# Designing an antibody Fv against a universal stress protein

The target is a universal stress protein family protein from Modestobacter roseus.

Target sequence: MPAPSLLRVRRSSPVQPPEAAGPPPPGARRRLLAVVLDETDLDTLLPPAIAAAVLDDRPLTVAVLRPSPGWTIDAALVAALAVESERVTGQLTARAGARVRAAGLEPHVVVHHVRGLRGRRRATALTRALREVARRYDAEPIVRPLP

Starting Fv, with each chain numbered sequentially: VH: EVQLQESGPSLVKPSQTLSLTCSVTGDSITKSPWSWIRKFPGNKLEYMGYIASDGYTEYHPSLKSRISITRDTSKNQYYLQLNSVTTEDTATYYCASTRSGVWGAGTTVTVSS VL: DIVLTQSPATLSVTPGDSVSLSCRASQSINQALHWYQQKSHESPRLLIKYVSKSLSGIPSRFSGSGSGTDFTLSINSVETEDFGMYFCQQMLSEPLTFGGGTKLEIK

Modelled complex:
Amino acid sequence: MPAPSLLRVRRSSPVQPPEAAGPPPPGARRRLLAVVLDETDLDTLLPPAIAAAVLDDRPLTVAVLRPSPGWTIDAALVAALAVESERVTGQLTARAGARVRAAGLEPHVVVHHVRGLRGRRRATALTRALREVARRYDAEPIVRPLP
Amino acid sequence: EVQLQESGPSLVKPSQTLSLTCSVTGDSITKSPWSWIRKFPGNKLEYMGYIASDGYTEYHPSLKSRISITRDTSKNQYYLQLNSVTTEDTATYYCASTRSGVWGAGTTVTVSS
Amino acid sequence: DIVLTQSPATLSVTPGDSVSLSCRASQSINQALHWYQQKSHESPRLLIKYVSKSLSGIPSRFSGSGSGTDFTLSINSVETEDFGMYFCQQMLSEPLTFGGGTKLEIK
């Protein structure tokens, strides 16, 4: 099962992502990107993205954006919140994978931890994260959470 | 071009295990999801579950404790196993490709003493 | 579970008539709805996926529309080979479910 219960994907570190060497060949179909934050987004944003991918015969990446935890409080409290956050992340990725598979698409679900998702700079953080994920996977964004 | 054919017993006794085979031609079972669907007397359809291209399975929650869908890629076949059947499992069973929308002809299974 | 309610249960028409078959979902399923046809003594086949995408080989007289909770399968100028059962199916979430069907029959 490629959507393992162990999908404890850390924030993508700045390692060597796949590099696009130039424009894709004529006729190549670029990967679609769906960006989701929570279960509501899975129910509202993912279905139209899956439909677009199936109807256009294009591969789909689902990026689950998760807030980075803050470290300004008691270390024990931060650790407990991190455990709960990992449980939620695992649940979101498993559910997204199941829906992608049911539609006959190859599952590709990634997790990125993002600073600022819960602050006044949410719109900026979402836009930056979307650009970073789109570049990393050479993917065309088709759905995203509202800022 | 894709063809599916169910095979297996037409009569099964209560508490036994129902085992069906779907033979697929014209496409590889390693692609697209392959499902089992049943039609009860009265024309009600129930989606029982599927096996995906990567081998992942998903089952109807009411069947989860007693259903298994497996495949043998070398034979281009996939299978339904339903344990502990009762008369309420009497139905016509179809295998189907969700992606191509092609179904097998169906096999009627009666669960009776 | 997402319940799909199809109406009418039976639709009696004369060849050449244009008809609409309704499927209503108990909650929004966006565009995750498929239509199947089952003629007498035949297995079901997929006609339309994701509301409006007809499969290869499906006559152009079949079309689908709708979104959210209300969906329609339209058949323009029904032909004699179109009589049979029509089912909708939702693909939004597990368990995947079917509607109860509409029987299209000759008047």

Every structure and binding effect we discuss is predicted by computer, not measured at the bench.

## Light-chain K53F and L92Q

We begin with light-chain Lys53, which rests on target Leu55, and Leu92, which rests on target Pro47. Mutating both is expected to hurt badly. No reliable pose emerges, so we can only suspect that polar glutamine is a poor partner for the proline ring.

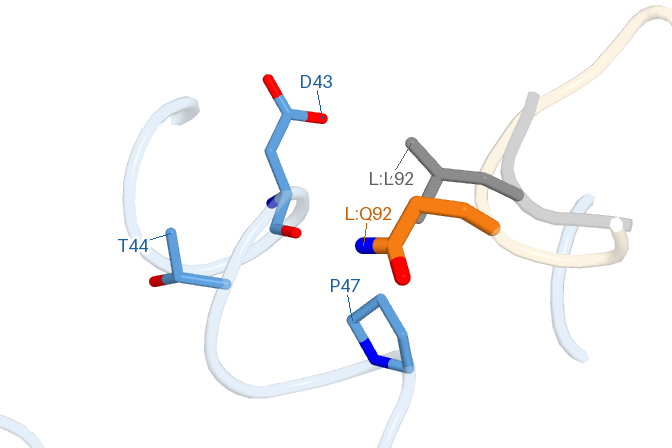
Light-chain L92Q laid onto the earlier pose near Asp43, Thr44 and Pro47, with the old side chain gray, the new one orange and target residues blue. Each close-up shows one of several predicted models, with close polar atoms joined by dashes; some don't hold up in repeat predictions, and the text doesn't count them.

## Light-chain A32M and L55A

Neither Ala32, in CDR-L1, nor Leu55, in CDR-L2, touches the target steadily. This mutant is expected to help, and it becomes the running best.

Met32 reaches target Pro47, while Ala55 stays out of contact. Light-chain Gln31 gains target Ala51, and Leu92 gives up Pro47. Methionine's longer nonpolar side chain is the likelier contributor, though the two mutations are never separated.

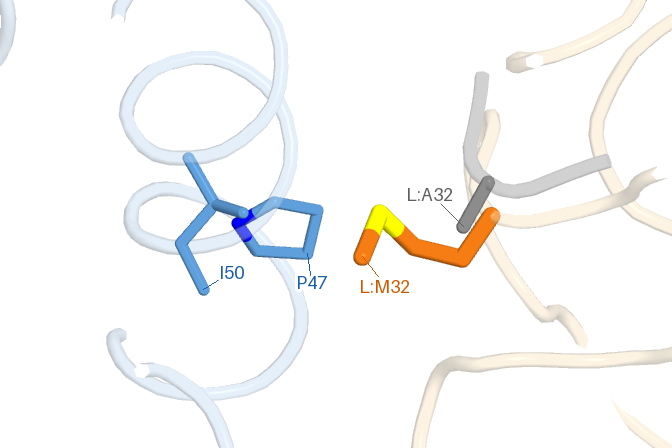
Light-chain A32M beside target Pro47 and Ile50.

## Heavy-chain T98S and light-chain L92I

Heavy-chain Thr98 grazes target Ala102, and light-chain Leu92 now makes a backbone hydrogen bond to target Arg99. We expect these mutations to hurt a great deal. The binder's placement becomes uncertain, and the contacts don't explain why such conservative changes cost so much.

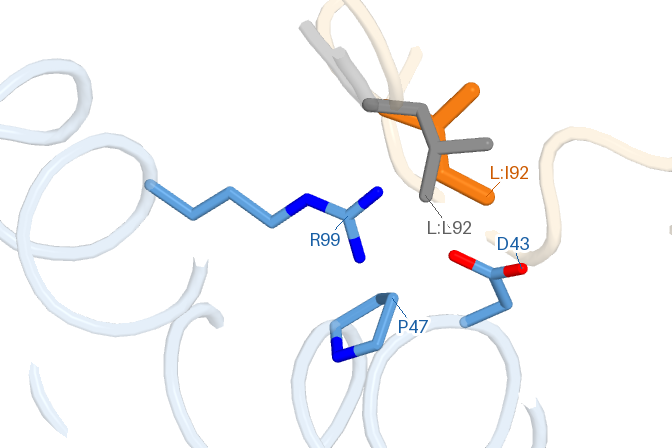
Light-chain L92I with target Asp43, Pro47 and Arg99.

## Heavy-chain D54Y and light-chain Y50M

Heavy-chain Asp54 forms a salt bridge with target Arg101, while light-chain Tyr50 covers target Ala51, Val54 and Leu55. Replacing both is expected to hurt severely. Without a trustworthy pose, we can only infer that losing the charge pair, the broad ring or both is responsible.

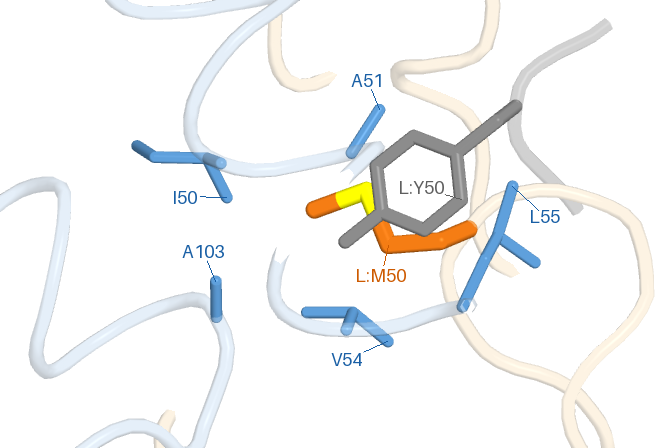
Light-chain Y50M among target Ile50, Ala51, Val54, Leu55 and Ala103.

## Heavy-chain P33V and Y50W

Pro33 lies against target Gly104. Heavy-chain Tyr50 touches target Ala102 and hydrogen-bonds to the backbone of Ala98. This pair is expected to hurt.

Val33 keeps Gly104, and Trp50 meets Arg101 and Ala102, but the hydrogen bond is gone. Light-chain Gln31 also loses target Ala51. The larger ring may not make up for those losses.

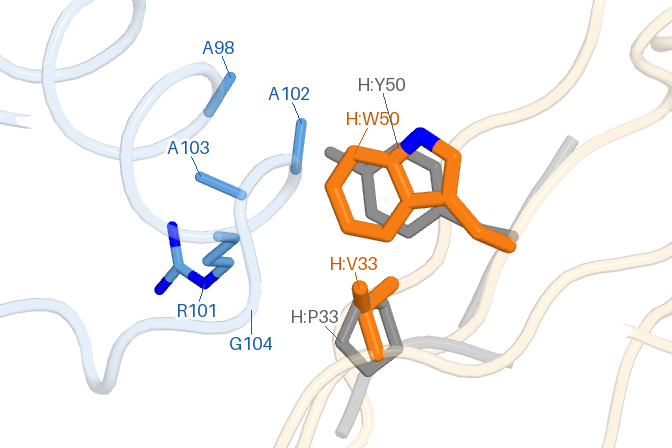
Heavy-chain Y50W and P33V near target Ala98, Arg101, Ala102 and Gly104.

## Heavy-chain Y56I and light-chain N30D

Heavy-chain Tyr56 leans on target Arg101. Light-chain Asn30 touches target Pro47 and hydrogen-bonds to the backbone of Thr44. The mutant is expected to hurt substantially.

Both replacements keep their packing partners, but that hydrogen bond disappears, as does light-chain Gln31's contact with target Ala51. Aspartate cannot donate a hydrogen bond as asparagine does, and its charge may sit poorly near target Asp43.

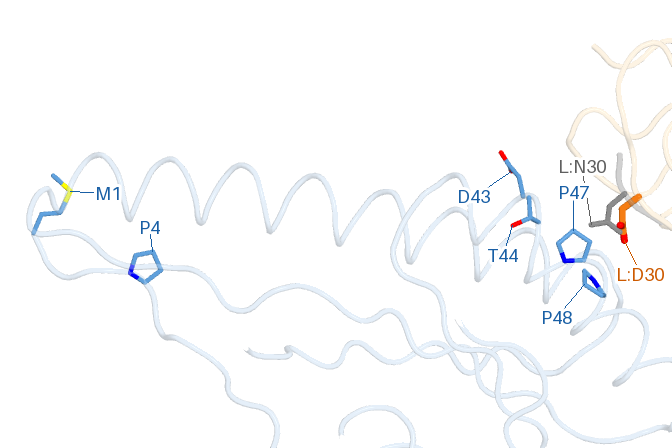
Light-chain N30D beside target Asp43, Thr44, Pro47 and Pro48.

## Heavy-chain D54Y and light-chain N30Y

Here tyrosines replace heavy-chain Asp54, the partner of target Arg101, and light-chain Asn30, the partner of target Thr44 and Pro47. Again, we expect this to hurt considerably. No dependable pose is found, perhaps because bulky rings cannot reproduce these compact polar interactions.

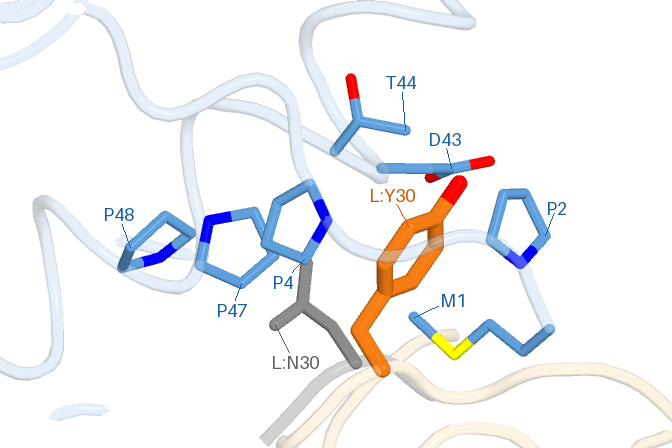
Light-chain N30Y laid onto the earlier pose near target Asp43, Thr44 and Pro47.

## Light-chain N30G and L92Q

Asn30 hydrogen-bonds to target Thr44, and Leu92 uses its backbone to bond to target Arg99. Changing them is expected to hurt greatly, and the model cannot settle on a pose. Glycine has no side chain to offer Thr44, although Gln92 could equally be the problem.

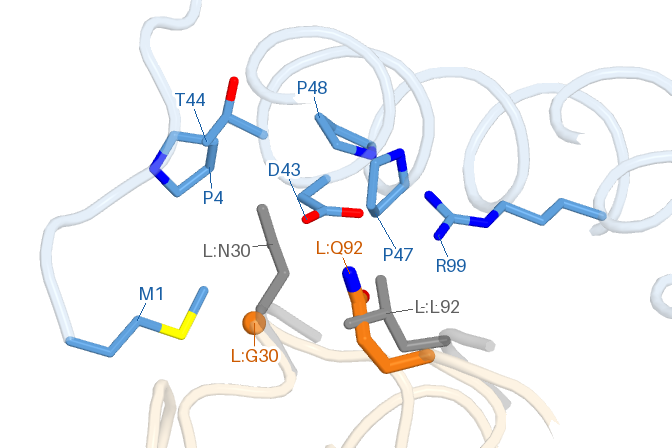
Light-chain L92Q and N30G laid onto the earlier pose near target Thr44, Pro47 and Arg99.

## Heavy-chain Y50W and light-chain Y50E

The heavy-chain tyrosine contacts target Ala98 and Ala102, and the light-chain one spans target Ala51, Val54 and Leu55. This combination is expected to hurt sharply. The docking is unresolved, but a charged glutamate on that nonpolar patch is a plausible cause.

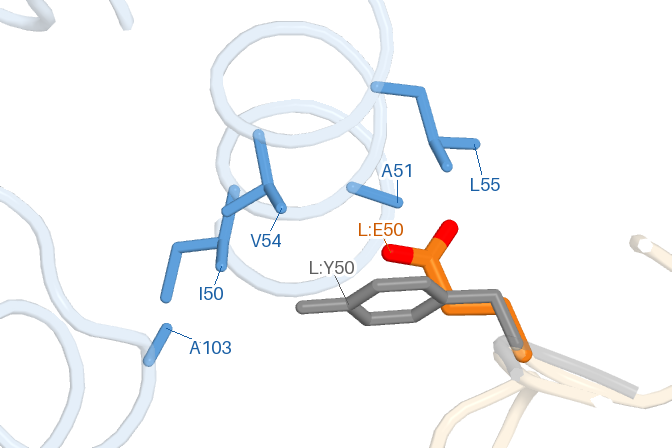
Light-chain Y50E laid onto the earlier pose near target Ala51, Val54 and Leu55.

## Light-chain L92F and L96F

Within CDR-L3, Leu92 has its backbone bond to target Arg99, and Leu96 has no steady partner. The two phenylalanines are expected to help, so we carry them forward as the running best.

Phe92 keeps the bond and adds target Asp43 and Pro47, while Phe96 reaches Ala102. Hydrogen bonds also appear from heavy-chain Ser53 to target Glu106 and from light-chain Asn30 to the backbone of target Asp43. The rings probably fill space the leucines left open, though we cannot divide the credit.

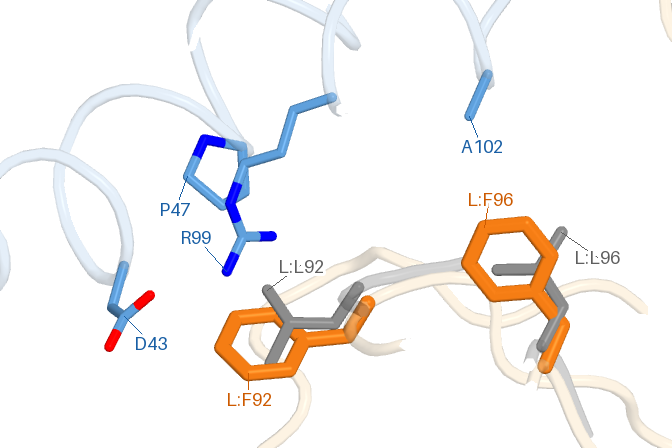
Light-chain L92F and L96F with target Asp43, Pro47, Arg99 and Ala102, the old binder laid onto the new pose.

## Light-chain K49W and F92Y

Framework Lys49 touches target Leu55, and Phe92 contacts target Asp43, Pro47 and Arg99. These mutations are expected to hurt markedly, leaving no credible pose. Either the tryptophan's bulk or the tyrosine's added hydroxyl might be hard to accommodate.

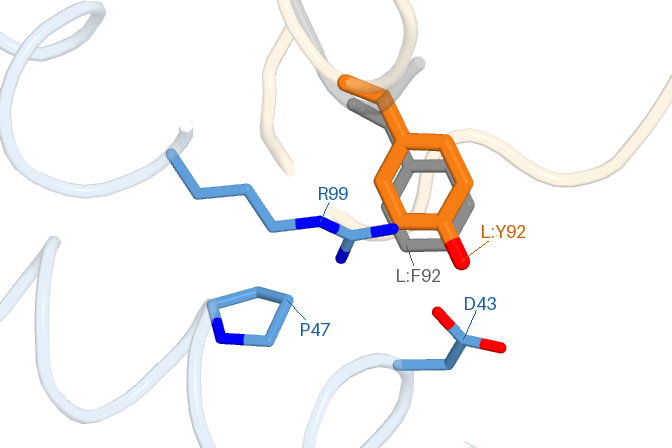
Light-chain F92Y beside target Asp43, Pro47 and Arg99.

## Heavy-chain S53W and light-chain Y50F

Heavy-chain Ser53 hydrogen-bonds to target Glu106, while light-chain Tyr50 still covers target Ala51, Val54 and Leu55. We expect the mutant to hurt a lot.

Phe50 preserves that packing, and Trp53 trades the hydrogen bond for packing against Glu106 and Pro107. Heavy-chain Asp54 stops packing on target Arg101, and light-chain Gln31 loses target Ala51. Tryptophan may disturb its loop, but the missing tyrosine hydroxyl could also matter.

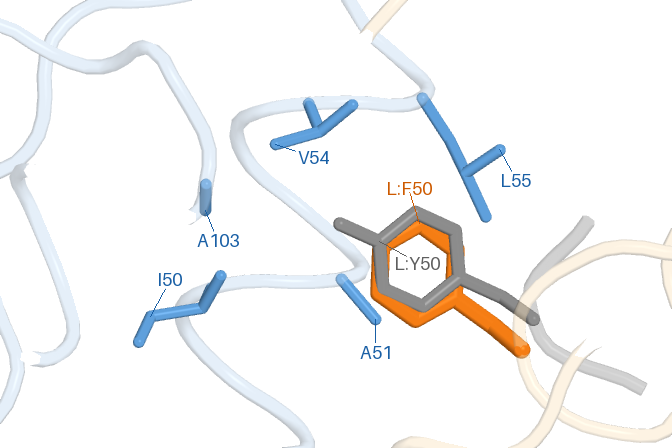
Light-chain Y50F over target Ala51, Val54 and Leu55.

## Heavy-chain S53D and D54N

These CDR-H2 neighbors engage target Glu106 and Arg101, respectively. Moving the negative charge back by one residue is expected to hurt badly.

Asp53 only brushes Arg101, and Asn54 has no steady contact. The binder shifts, gaining contacts with target Ala102 and Val54 but losing others with Arg101, Asp43 and Pro48. The salt bridge seems to need the charge in its original place.

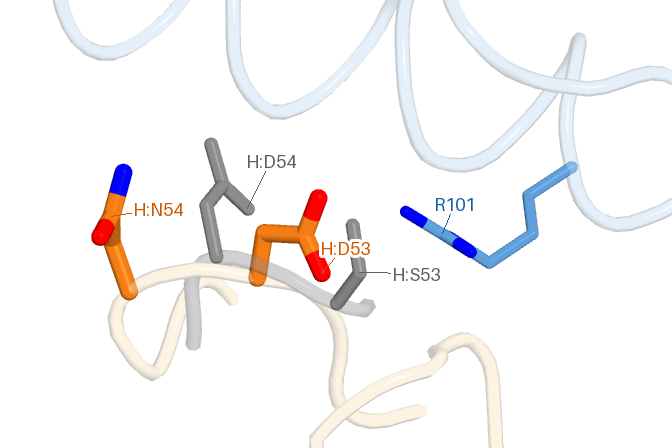
Heavy-chain D54N and S53D near target Arg101, the old binder laid onto the new pose.

## Heavy-chain P33L and light-chain Y50D

Heavy-chain Pro33 sits on target Gly104, and light-chain Tyr50 on target Ala51, Val54 and Leu55. This mutant is expected to hurt severely, and its pose is unreliable. Like glutamate, aspartate probably mismatches the nonpolar patch, and leucine may crowd Gly104.

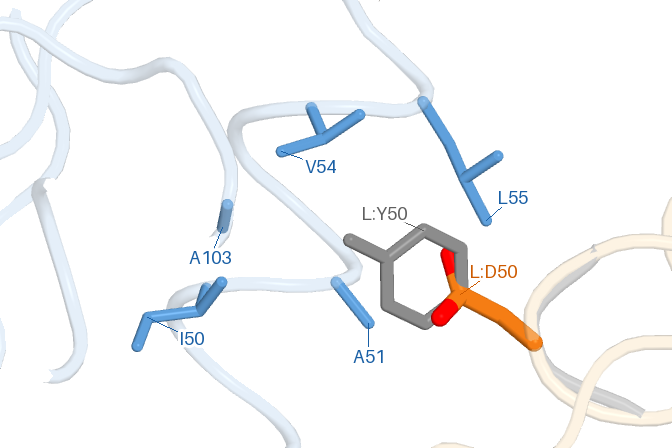
Light-chain Y50D laid onto the earlier pose near target Ala51, Val54 and Leu55.

## Heavy-chain A52Y and D54E

Ala52 and Asp54 both contact target Arg101, the latter through its salt bridge. Enlarging both is expected to hurt substantially.

Tyr52 touches Arg101 and Gly104 and hydrogen-bonds to the backbone of Leu105. However, Glu54 finds no steady partner, and heavy-chain Ser53 loses target Glu106. Keeping the charge is apparently not enough when the longer side chain, or its new neighbor, alters the geometry.

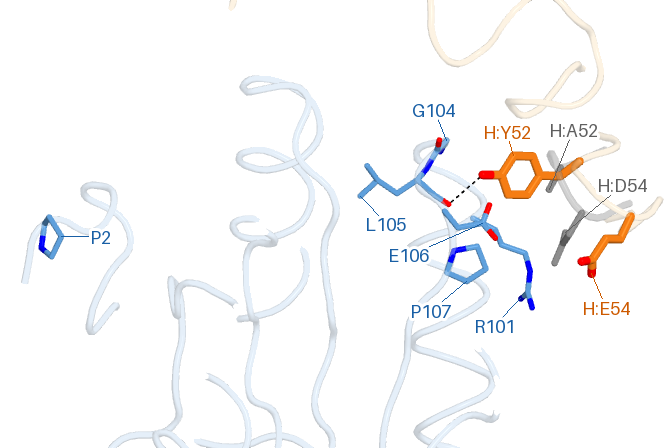
Heavy-chain A52Y and D54E near target Arg101, Gly104, Leu105 and Glu106.

## Heavy-chain S32D and P33A

In CDR-H1, Ser32 has no steady contact, and Pro33 rests on target Gly104. These mutations are expected to help, and the mutant becomes the running best.

Asp32 just skims Gly104, and Ala33 lightly touches Arg101, Ala102 and Gly104. The firmer gains lie elsewhere in the heavy chain: Asp54 reaches target Pro107, Thr98 meets target Ala103, and Arg99 hydrogen-bonds to the backbone of target Val54. Ser53 loses its bond to target Glu106. The altered loop may let its neighbors settle closer, though neither mutation is tested alone.

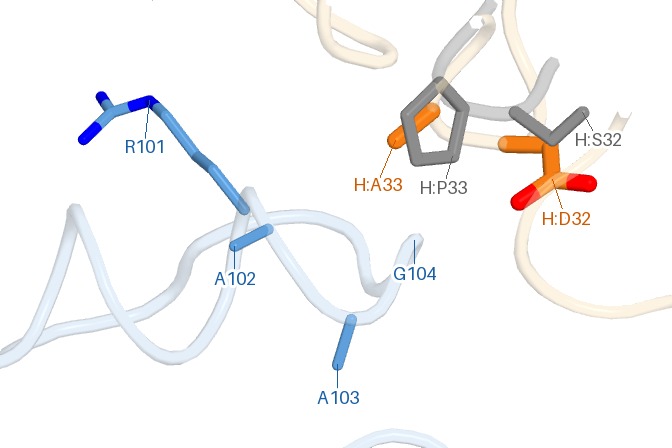
Heavy-chain P33A and S32D near target Arg101, Ala102, Ala103 and Gly104.

## Heavy-chain A33I and R99Y

Ala33 lightly touches target Arg101, Ala102 and Gly104. Heavy-chain Arg99 bonds to the backbone of target Val54, forms a salt bridge with Asp57 and lies against Gly104. Replacing them is expected to hurt greatly.

Ile33 meets target Ala98 and Ala102, and Tyr99 meets Ala103 and Gly104, but both of arginine's polar links vanish. The pose shifts, and heavy-chain Tyr50 loses target Arg101 and Ala102. New packing seemingly cannot replace those interactions.

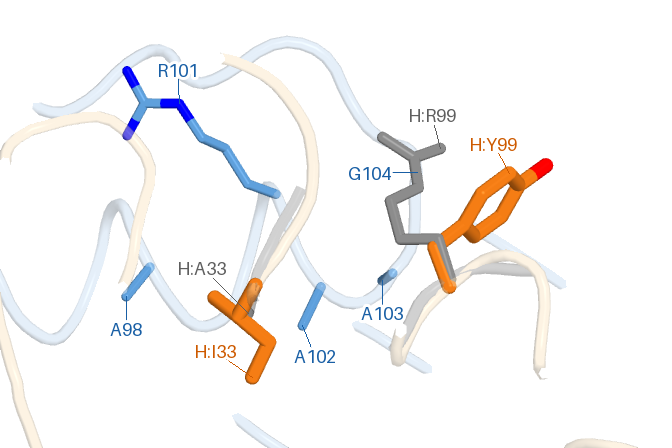
Heavy-chain R99Y and A33I near target Ala98, Ala102, Ala103 and Gly104, the old binder laid onto the new pose.

## The resulting design

The overall best carries heavy-chain S32D and P33A with light-chain A32M, L55A, L92F and L96F. It has a confidently modelled interface and is predicted to bind far better than the start.

Final sequence: VH: EVQLQESGPSLVKPSQTLSLTCSVTGDSITKDAWSWIRKFPGNKLEYMGYIASDGYTEYHPSLKSRISITRDTSKNQYYLQLNSVTTEDTATYYCASTRSGVWGAGTTVTVSS VL: DIVLTQSPATLSVTPGDSVSLSCRASQSINQMLHWYQQKSHESPRLLIKYVSKSASGIPSRFSGSGSGTDFTLSINSVETEDFGMYFCQQMFSEPFTFGGGTKLEIK

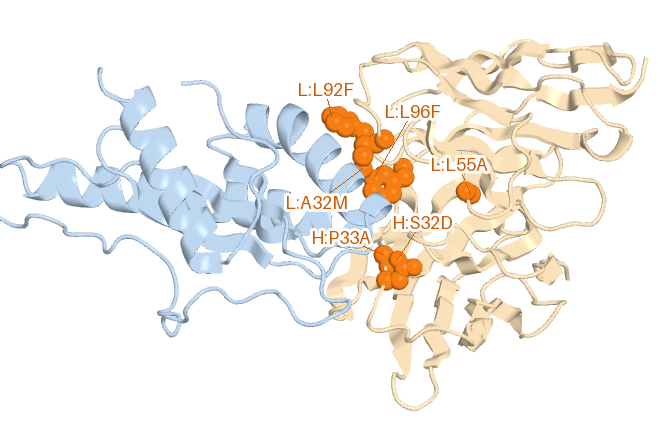
The final complex, with the target pale blue, the binder pale orange and side chains that differ from the start as orange spheres.

## What this target wants

Because the mutations come in pairs, these lessons are inferences. On the light chain, the predictions favor nonpolar coverage of the target's helices: Met32 and Phe92 on Pro47, Phe96 on Ala102, and Tyr50 across Ala51, Val54 and Leu55, flanked by Lys49 and Lys53. They also favor Asn30, whose neutral amide bonds to the backbone of target Asp43 and Thr44.

On the heavy chain, they favor two charge pairs: Asp54 with target Arg101, and Arg99 with target Asp57. Tyr50, Ala52 and Tyr56 surround that target arginine, while a small residue at position 33 seems to suit the surface near target Gly104.

The predictions argue against acidic residues at light-chain positions 30 and 50, larger side chains at heavy-chain position 33, and any replacement tried for heavy-chain Asp54. Overall, they favor improving the fit at loosely engaged positions while keeping the salt bridges and the tyrosines in place.